# Mutations in a minibinder against an ACT domain-containing protein

Target, an ACT domain-containing protein: MDAERMTEFSVYLADRPGELAAVLAAASSAGVHMQAVAVAGMNGRGLVRLIGQPTETLRETLDRLNESGVGPIVETEVVAVSTAERPNAFRDVAERFATENVNILHAYMAPGTNSTGTPNGRPDAPIPAQPPRCIFRVEDVEKAVETIAALA

Starting binder: NIPYTKDEKRKQKMLRKGIRNALSEGLEKVAKDPSAVKDTLDLIKDLLEFIKEAGLPEGLSKDLIEAMREEIEAYRDKLSKEALKIYFDALKSV

Co-folded model of the target and the binder:
Amino acid sequence: MDAERMTEFSVYLADRPGELAAVLAAASSAGVHMQAVAVAGMNGRGLVRLIGQPTETLRETLDRLNESGVGPIVETEVVAVSTAERPNAFRDVAERFATENVNILHAYMAPGTNSTGTPNGRPDAPIPAQPPRCIFRVEDVEKAVETIAALA
Amino acid sequence: NIPYTKDEKRKQKMLRKGIRNALSEGLEKVAKDPSAVKDTLDLIKDLLEFIKEAGLPEGLSKDLIEAMREEIEAYRDKLSKEALKIYFDALKSV
Repeated sequence: MDAERMTEFSVYLADRPGELAAVLAAASSAGVHMQAVAVAGMNGRGLVRLIGQPTETLRETLDRLNESGVGPIVETEVVAVSTAERPNAFRDVAERFATENVNILHAYMAPGTNSTGTPNGRPDAPIPAQPPRCIFRVEDVEKAVETIAALA
Repeated sequence: NIPYTKDEKRKQKMLRKGIRNALSEGLEKVAKDPSAVKDTLDLIKDLLEFIKEAGLPEGLSKDLIEAMREEIEAYRDKLSKEALKIYFDALKSV
């Protein structure tokens, strides 16, 4: 089974409904296609996890927003596994991580994307199709990648 | 000691700025309305958890916590002694 390493941006939002919409709109206007958006948080404050392509464009967008007061923002490496041809990949990986003592800090599912969408705010550049994935933030990325590879 | 790359230094600077800005906003809220003491305590706990989740080198994490302490200290004359104690105690429990 192949693990893909991706960049996840974790963004702290003080007014989550308004700030999230503004972040997503800015990313879309810059031509970022969001692959995952996950909200985690409590008490009216939110932590939003973002994965988008192109990653460098998302980074630049978030840096600009951070200068205007959004954040803090942290980049982390996560591992992603396609569920397109292995629907139980999330369970299978989680069980093997438990056996191998790979500590999961957080995890979530990301839907697939279509290849034919027109990018918002950009001329007709094709956006590559993305498979549905399970996303794992782990304490030891190298061990996680090795563990996932052994499942194949 | 391996020096940080330019990109790593940029990320560290922006993270520090983001933490200071968020905390300053919360402290200003308490300075204007003392009933917000718990809300800003929750913010401090959230920021401390965010620093831990970031997986930063221990030295940088300590620098960020110290930056939070400095920001609270800057509000010493604007906050009650009780609020200050609560916030400083929260930083010590880390």

Every structure and binding outcome described here was predicted by computation, and none was measured.

## N21F and G26E

The first mutant changed N21 and G26 in binder helix 1, neither of which had a steady target contact. For this variant, predicted binding was better than for the starting design, and it became the baseline.

F21 packed against target G69, and E26 formed a salt bridge with target R45. Either new contact could have contributed.

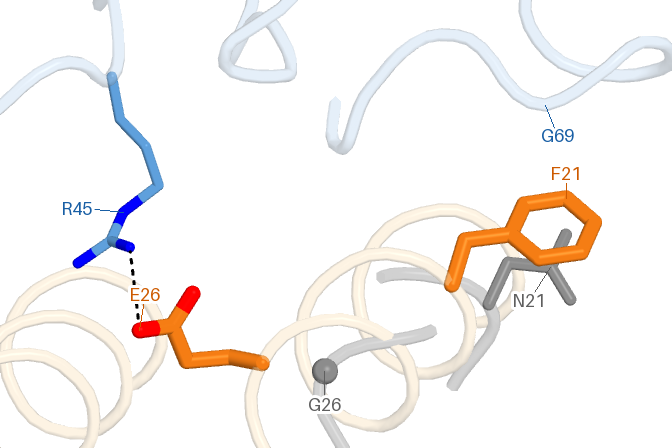
N21F and G26E with target R45 and G69, showing old side chains in gray, new ones in orange and target residues in blue. Here and below, any dashes link polar atoms that lie close in one sampled model; the text follows the consensus of the predictions, so the two can differ.

## M14F and E53F

Binder M14 in helix 1 lay against target D63, N66 and I73, while E53 in helix 2 grazed target V74, T76 and R137. Replacing both with phenylalanine greatly worsened predicted binding, and the baseline stayed.

The mutant could not be placed reliably on the target. A rigid ring may have fitted poorly at either site.

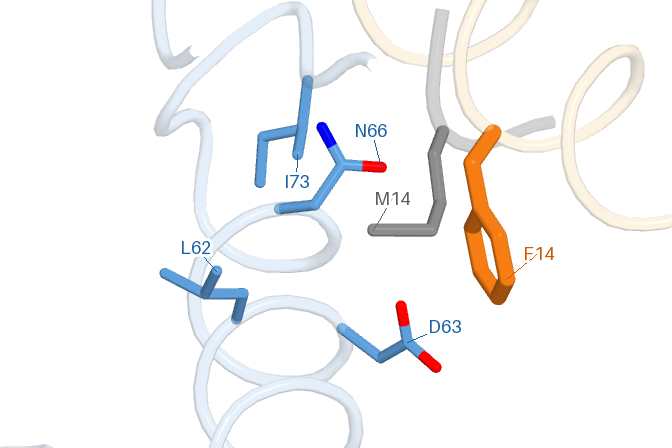
M14F with target L62, D63, N66 and I73.

## K11Q and E26D

In binder helix 1, K11 brushed target E75 and E26 paired with target R45. With K11Q and E26D, the binder was predicted to be looser than the baseline, so both were dropped.

The binder shifted, Q11 had no lasting contact, and D26 scarcely reached R45. Aspartate may have been too short for the salt bridge, although K11Q could also have mattered.

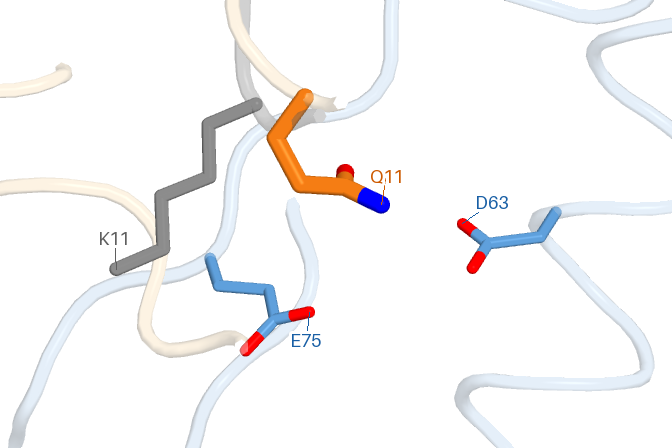
K11Q with target D63 and E75.

## A22I

Binder A22 in helix 1 had no consistent partner on the target. Following A22I, the target was predicted to be bound better than by the baseline, and the mutation was kept.

I22 rested against target Y12. The larger hydrophobic side chain probably reached an aromatic surface that alanine had left uncovered.

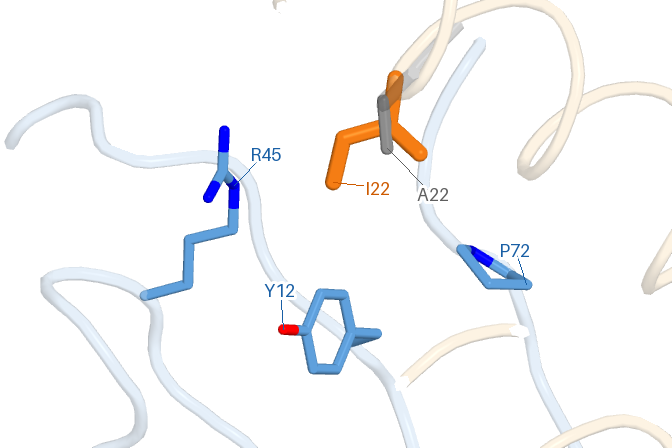
A22I with target Y12, R45 and P72.

## R10H and D46H

Binder R10 in helix 1 paired with target E75 and lay against the like-charged target R59. Binder D46 in helix 2 hydrogen-bonded to target Y12 and touched target M42. For the double histidine variant, predicted binding was far worse, and it was discarded.

No dependable binding arrangement emerged. Histidine may have failed to replace aspartate's compact hydrogen-bond acceptor, but the mutations were not tested separately.

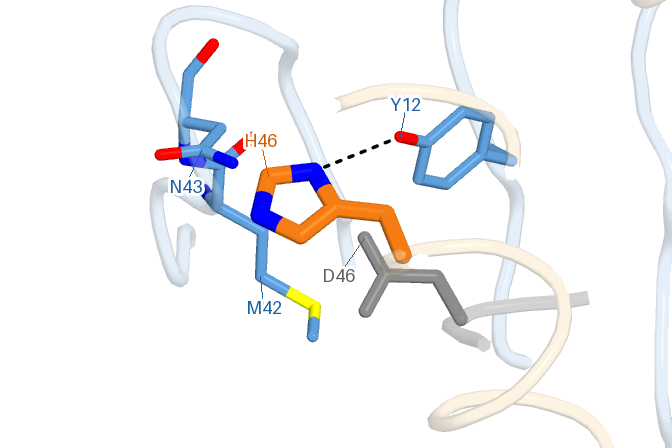
D46H with target Y12, M42 and N43.

## K11R and K13R

In binder helix 1, K11 leaned on target E75 and K13 formed a salt bridge with target E67. Changing both to arginine sharply worsened modelled binding, and the lysines were retained.

The binder's position became uncertain. Both mutations preserved charge, and the contacts did not explain so large a loss.

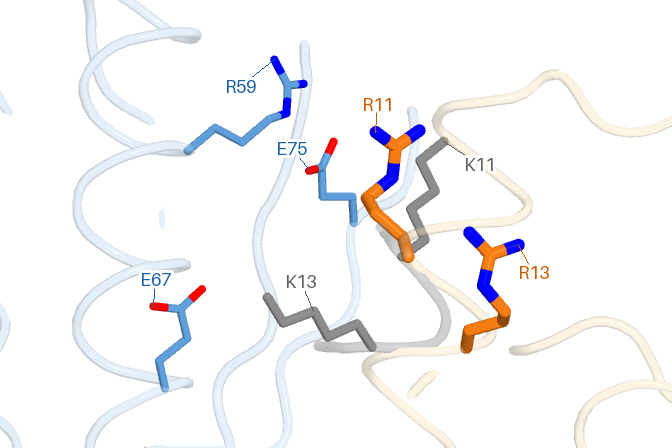
K11R and K13R with target R59, E67 and E75.

## G18L

Binder G18 in helix 1 lay just within reach of target G71 and P72. The G18L mutant was predicted to be a much looser binder than the baseline and was set aside.

It had no reliable placement. Glycine probably let the helix approach the target closely, leaving too little room for leucine.

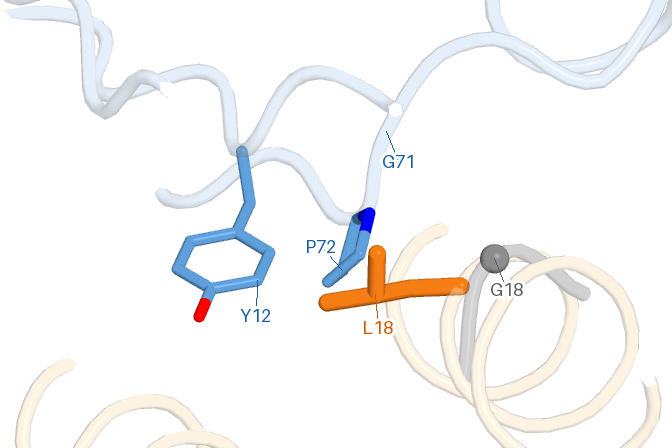
G18L laid onto the baseline pose, with target Y12, G71 and P72.

## F21Q

In the baseline, binder F21 in helix 1 made only light contact with target R16 and G69. Following F21Q, the target was expected to be bound far worse, so F21 stayed.

The complex could not be modelled with confidence. The ring may have offered useful nonpolar cover, though its slight contacts did not account for the size of the effect.

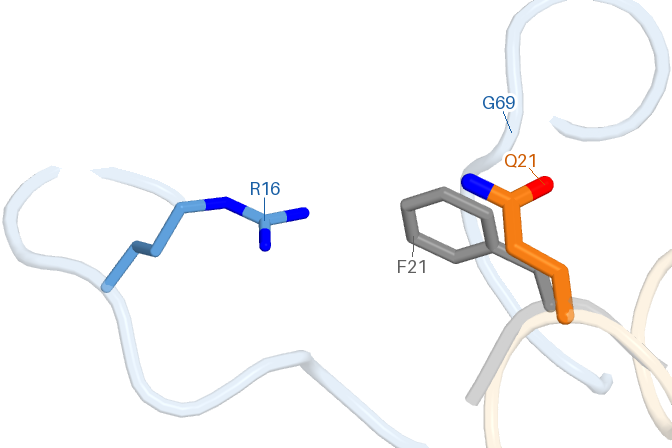
F21Q laid onto the baseline pose, with target R16 and G69.

## F50L

Binder F50 in helix 2 sat among target S10, Y12, L47, P72, I73 and V74. For the F50L variant, predicted binding improved, making it the new baseline.

L50 kept contact with target Y12, L47, P72 and V74 and added M42. Binder I22 also reached target R45, while binder A54 lost target V74. Leucine probably matched the shape of this largely hydrophobic patch better than a flat ring did.

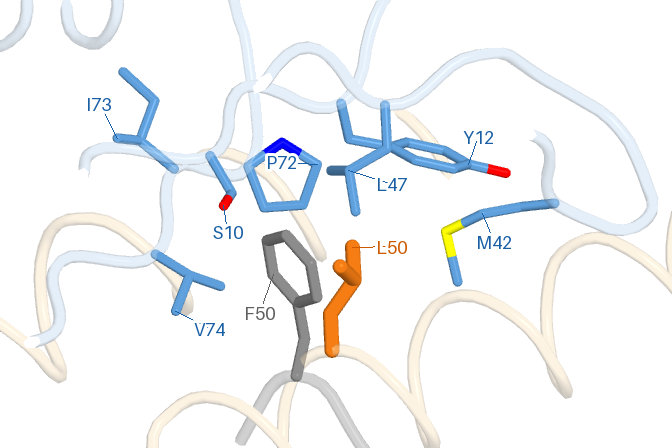
F50L with target S10, Y12, M42, L47, P72, I73 and V74.

## R10K and P57N

Binder R10 still touched target R59 and paired with target E75, whereas P57, in a binder loop, had no steady contact. Together, R10K and P57N weakened predicted binding, and neither was kept.

Neither new residue engaged the target. Losing arginine's contacts without compensation, or loosening the loop by removing proline, could have been responsible.

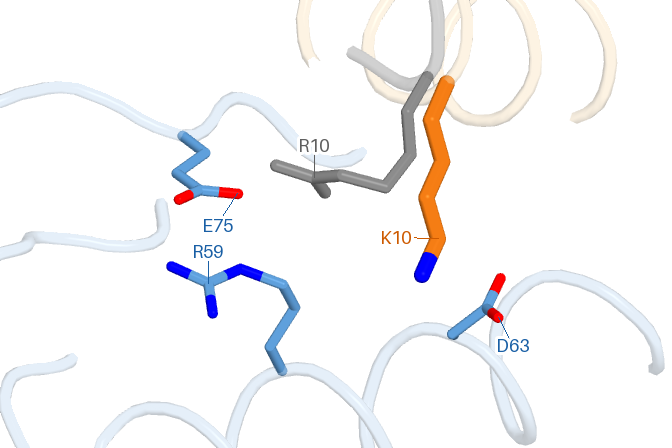
R10K with target R59, D63 and E75.

## D46Q and E49I

In binder helix 2, D46 now hydrogen-bonded to target Y12 and N43 and to the backbone of target N43 and G44. Both it and binder E49 touched target M42. With D46Q and E49I, the binder was predicted to be far looser, and the baseline was unchanged.

Q46 retained only the M42 contact, and I49 had no stable partner. Glutamine, longer and neutral, probably could not reproduce aspartate's hydrogen bonds, though the contact lost at position 49 may have added to the cost.

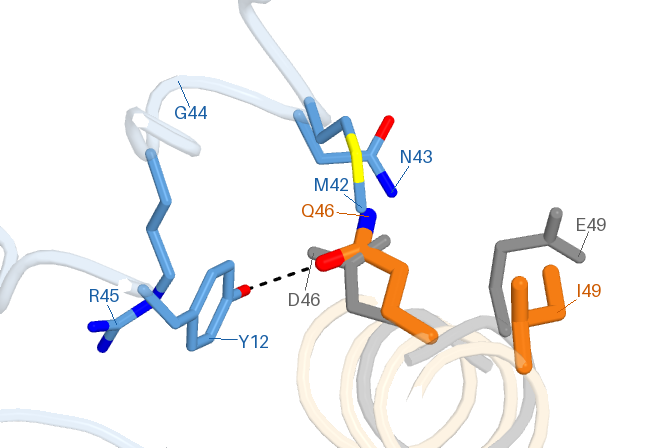
D46Q and E49I with target Y12, M42, N43, G44 and R45.

## D46N and K81D

This mutant changed the same hydrogen-bonding D46 along with binder K81, a helix 4 residue without steady target contact. Following D46N and K81D, the target was predicted to be bound worse than by the baseline, and both were dropped.

N46 touched only target M42, and D81 stayed out of contact. Asparagine is about the size of aspartate yet lost the hydrogen bonds, suggesting that the carboxylate mattered. An indirect effect of K81D remained possible.

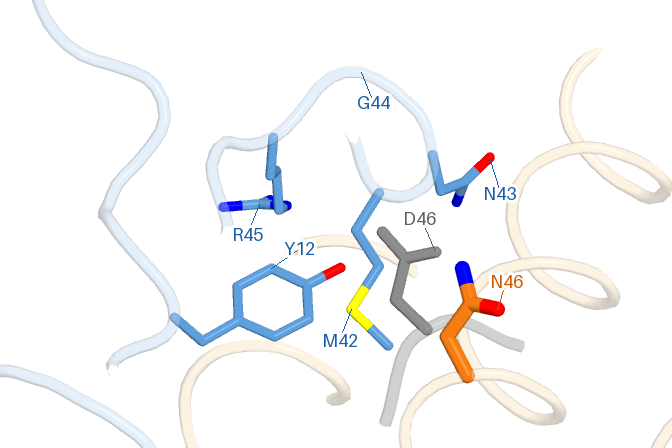
D46N with target Y12, M42, N43, G44 and R45.

## L43Y and L50V

In binder helix 2, L43 packed against target Y12, and L50 against target Y12, M42, L47, P72 and V74. For the variant with L43Y and L50V, computed binding was far worse, so both leucines stayed.

Y43 met target N43 and R45 in place of Y12, hydrogen-bonding to the N43 backbone. V50 reached only Y12. Valine was probably too short to fill the patch, and the bulky tyrosine may also have disturbed the fit.

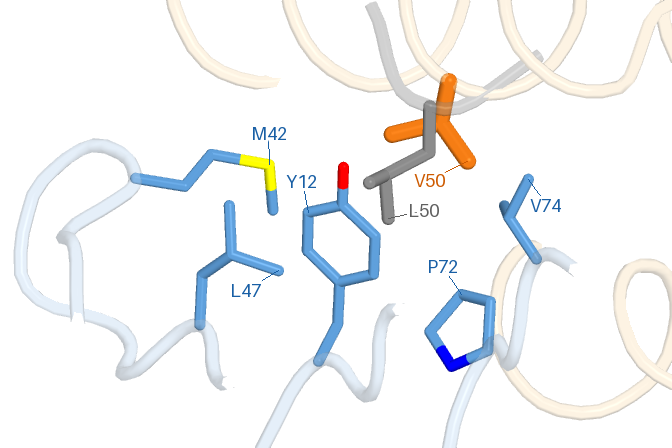
L50V with target Y12, M42, L47, P72 and V74.

## R10A and L47I

Binder R10 contacted target R59 and E75, and the binder's own L47 in helix 2 rested on target P72. R10A with L47I left predicted binding about the same, and the baseline was retained.

Neither A10 nor I47 held a target contact, so the old contacts appeared dispensable. Arginine's attraction to E75 may have been offset by repulsion from R59.

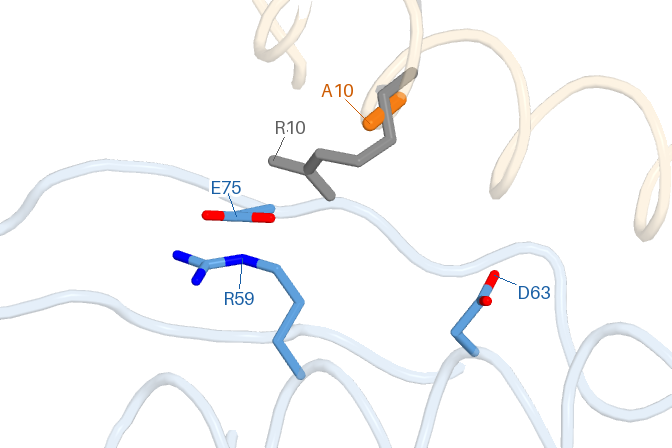
R10A with target R59, D63 and E75.

## L15E

Binder L15 in helix 1 packed against V74 on a target strand. The L15E mutant was predicted to bind much more loosely than the baseline and was discarded.

No trustworthy pose was found. Placing a charge against valine's nonpolar side chain probably sacrificed packing and made shedding water costly.

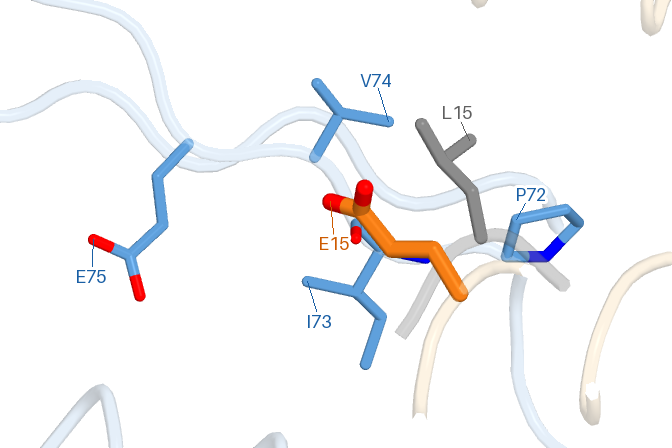
L15E with target P72, I73, V74 and E75.

## R10D and E53L

Binder R10 lay against target R59 and paired with target E75. Binder E53 formed a salt bridge with target R49 and a backbone hydrogen bond to target R137. Following R10D and E53L, the target was predicted to be bound better than by the baseline, and both were kept.

D10 had no steady contact. L53 gave up the salt bridge, packed against target V74 and preserved the bond to R137. Binder Q12 gained a hydrogen bond to the target E75 backbone, binder K13 paired with target D63, and binder M14 reached target F9. Wider hydrophobic packing, removal of a positive charge beside R59, or both may have helped.

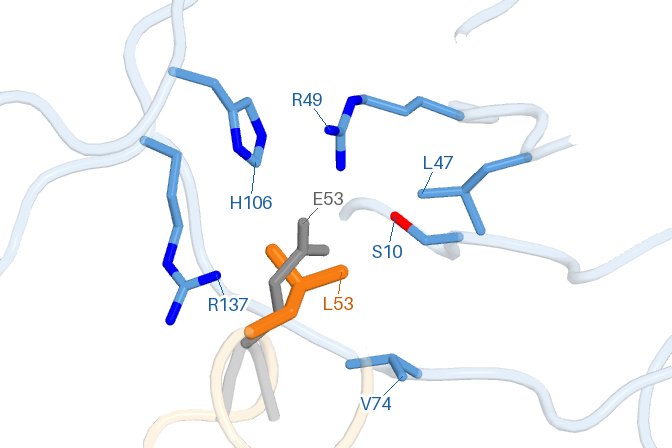
E53L with target S10, L47, R49, V74, H106 and R137.

## The resulting design

The best design carried R10D, N21F, A22I, G26E, F50L and E53L. It was predicted to bind far better than the starting binder, with a confidently modelled interface.

Final binder: NIPYTKDEKDKQKMLRKGIRFILSEELEKVAKDPSAVKDTLDLIKDLLELIKLAGLPEGLSKDLIEAMREEIEAYRDKLSKEALKIYFDALKSV

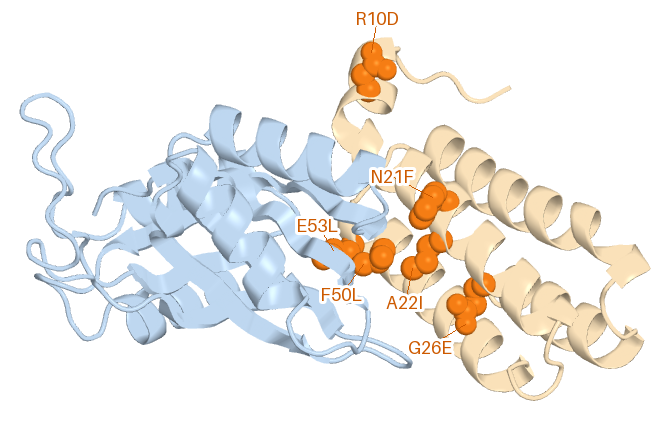
The whole final complex, with the target in pale blue, the binder in pale orange and side chains that differ from the start as orange spheres.

## What the predictions favored

The predictions favored hydrophobic side chains from two binder helices covering target Y12, M42, L47, P72 and V74. Leucine suited binder position 50 better than phenylalanine, and isoleucine suited 22 better than alanine. Binder L15, L43 and L53 extended that surface, while binder M14 lay among target F9, L62, D63, N66 and I73. Binder position 21 did best with phenylalanine, and 18 with glycine.

Around this core, the favored designs had aspartate at binder position 46 to hydrogen-bond with target Y12, N43 and G44, and glutamate at 26 to reach target R45, although both were tested only in double mutants. Binder position 10 did not need a positive charge.

The clearest things to avoid in the binder were bulk at 18, a negative charge at 15 and a polar amide at 21. Paired mutations also cautioned against replacing D46, shortening E26 or L50, introducing phenylalanine at both 14 and 53, or using arginine at both 11 and 13.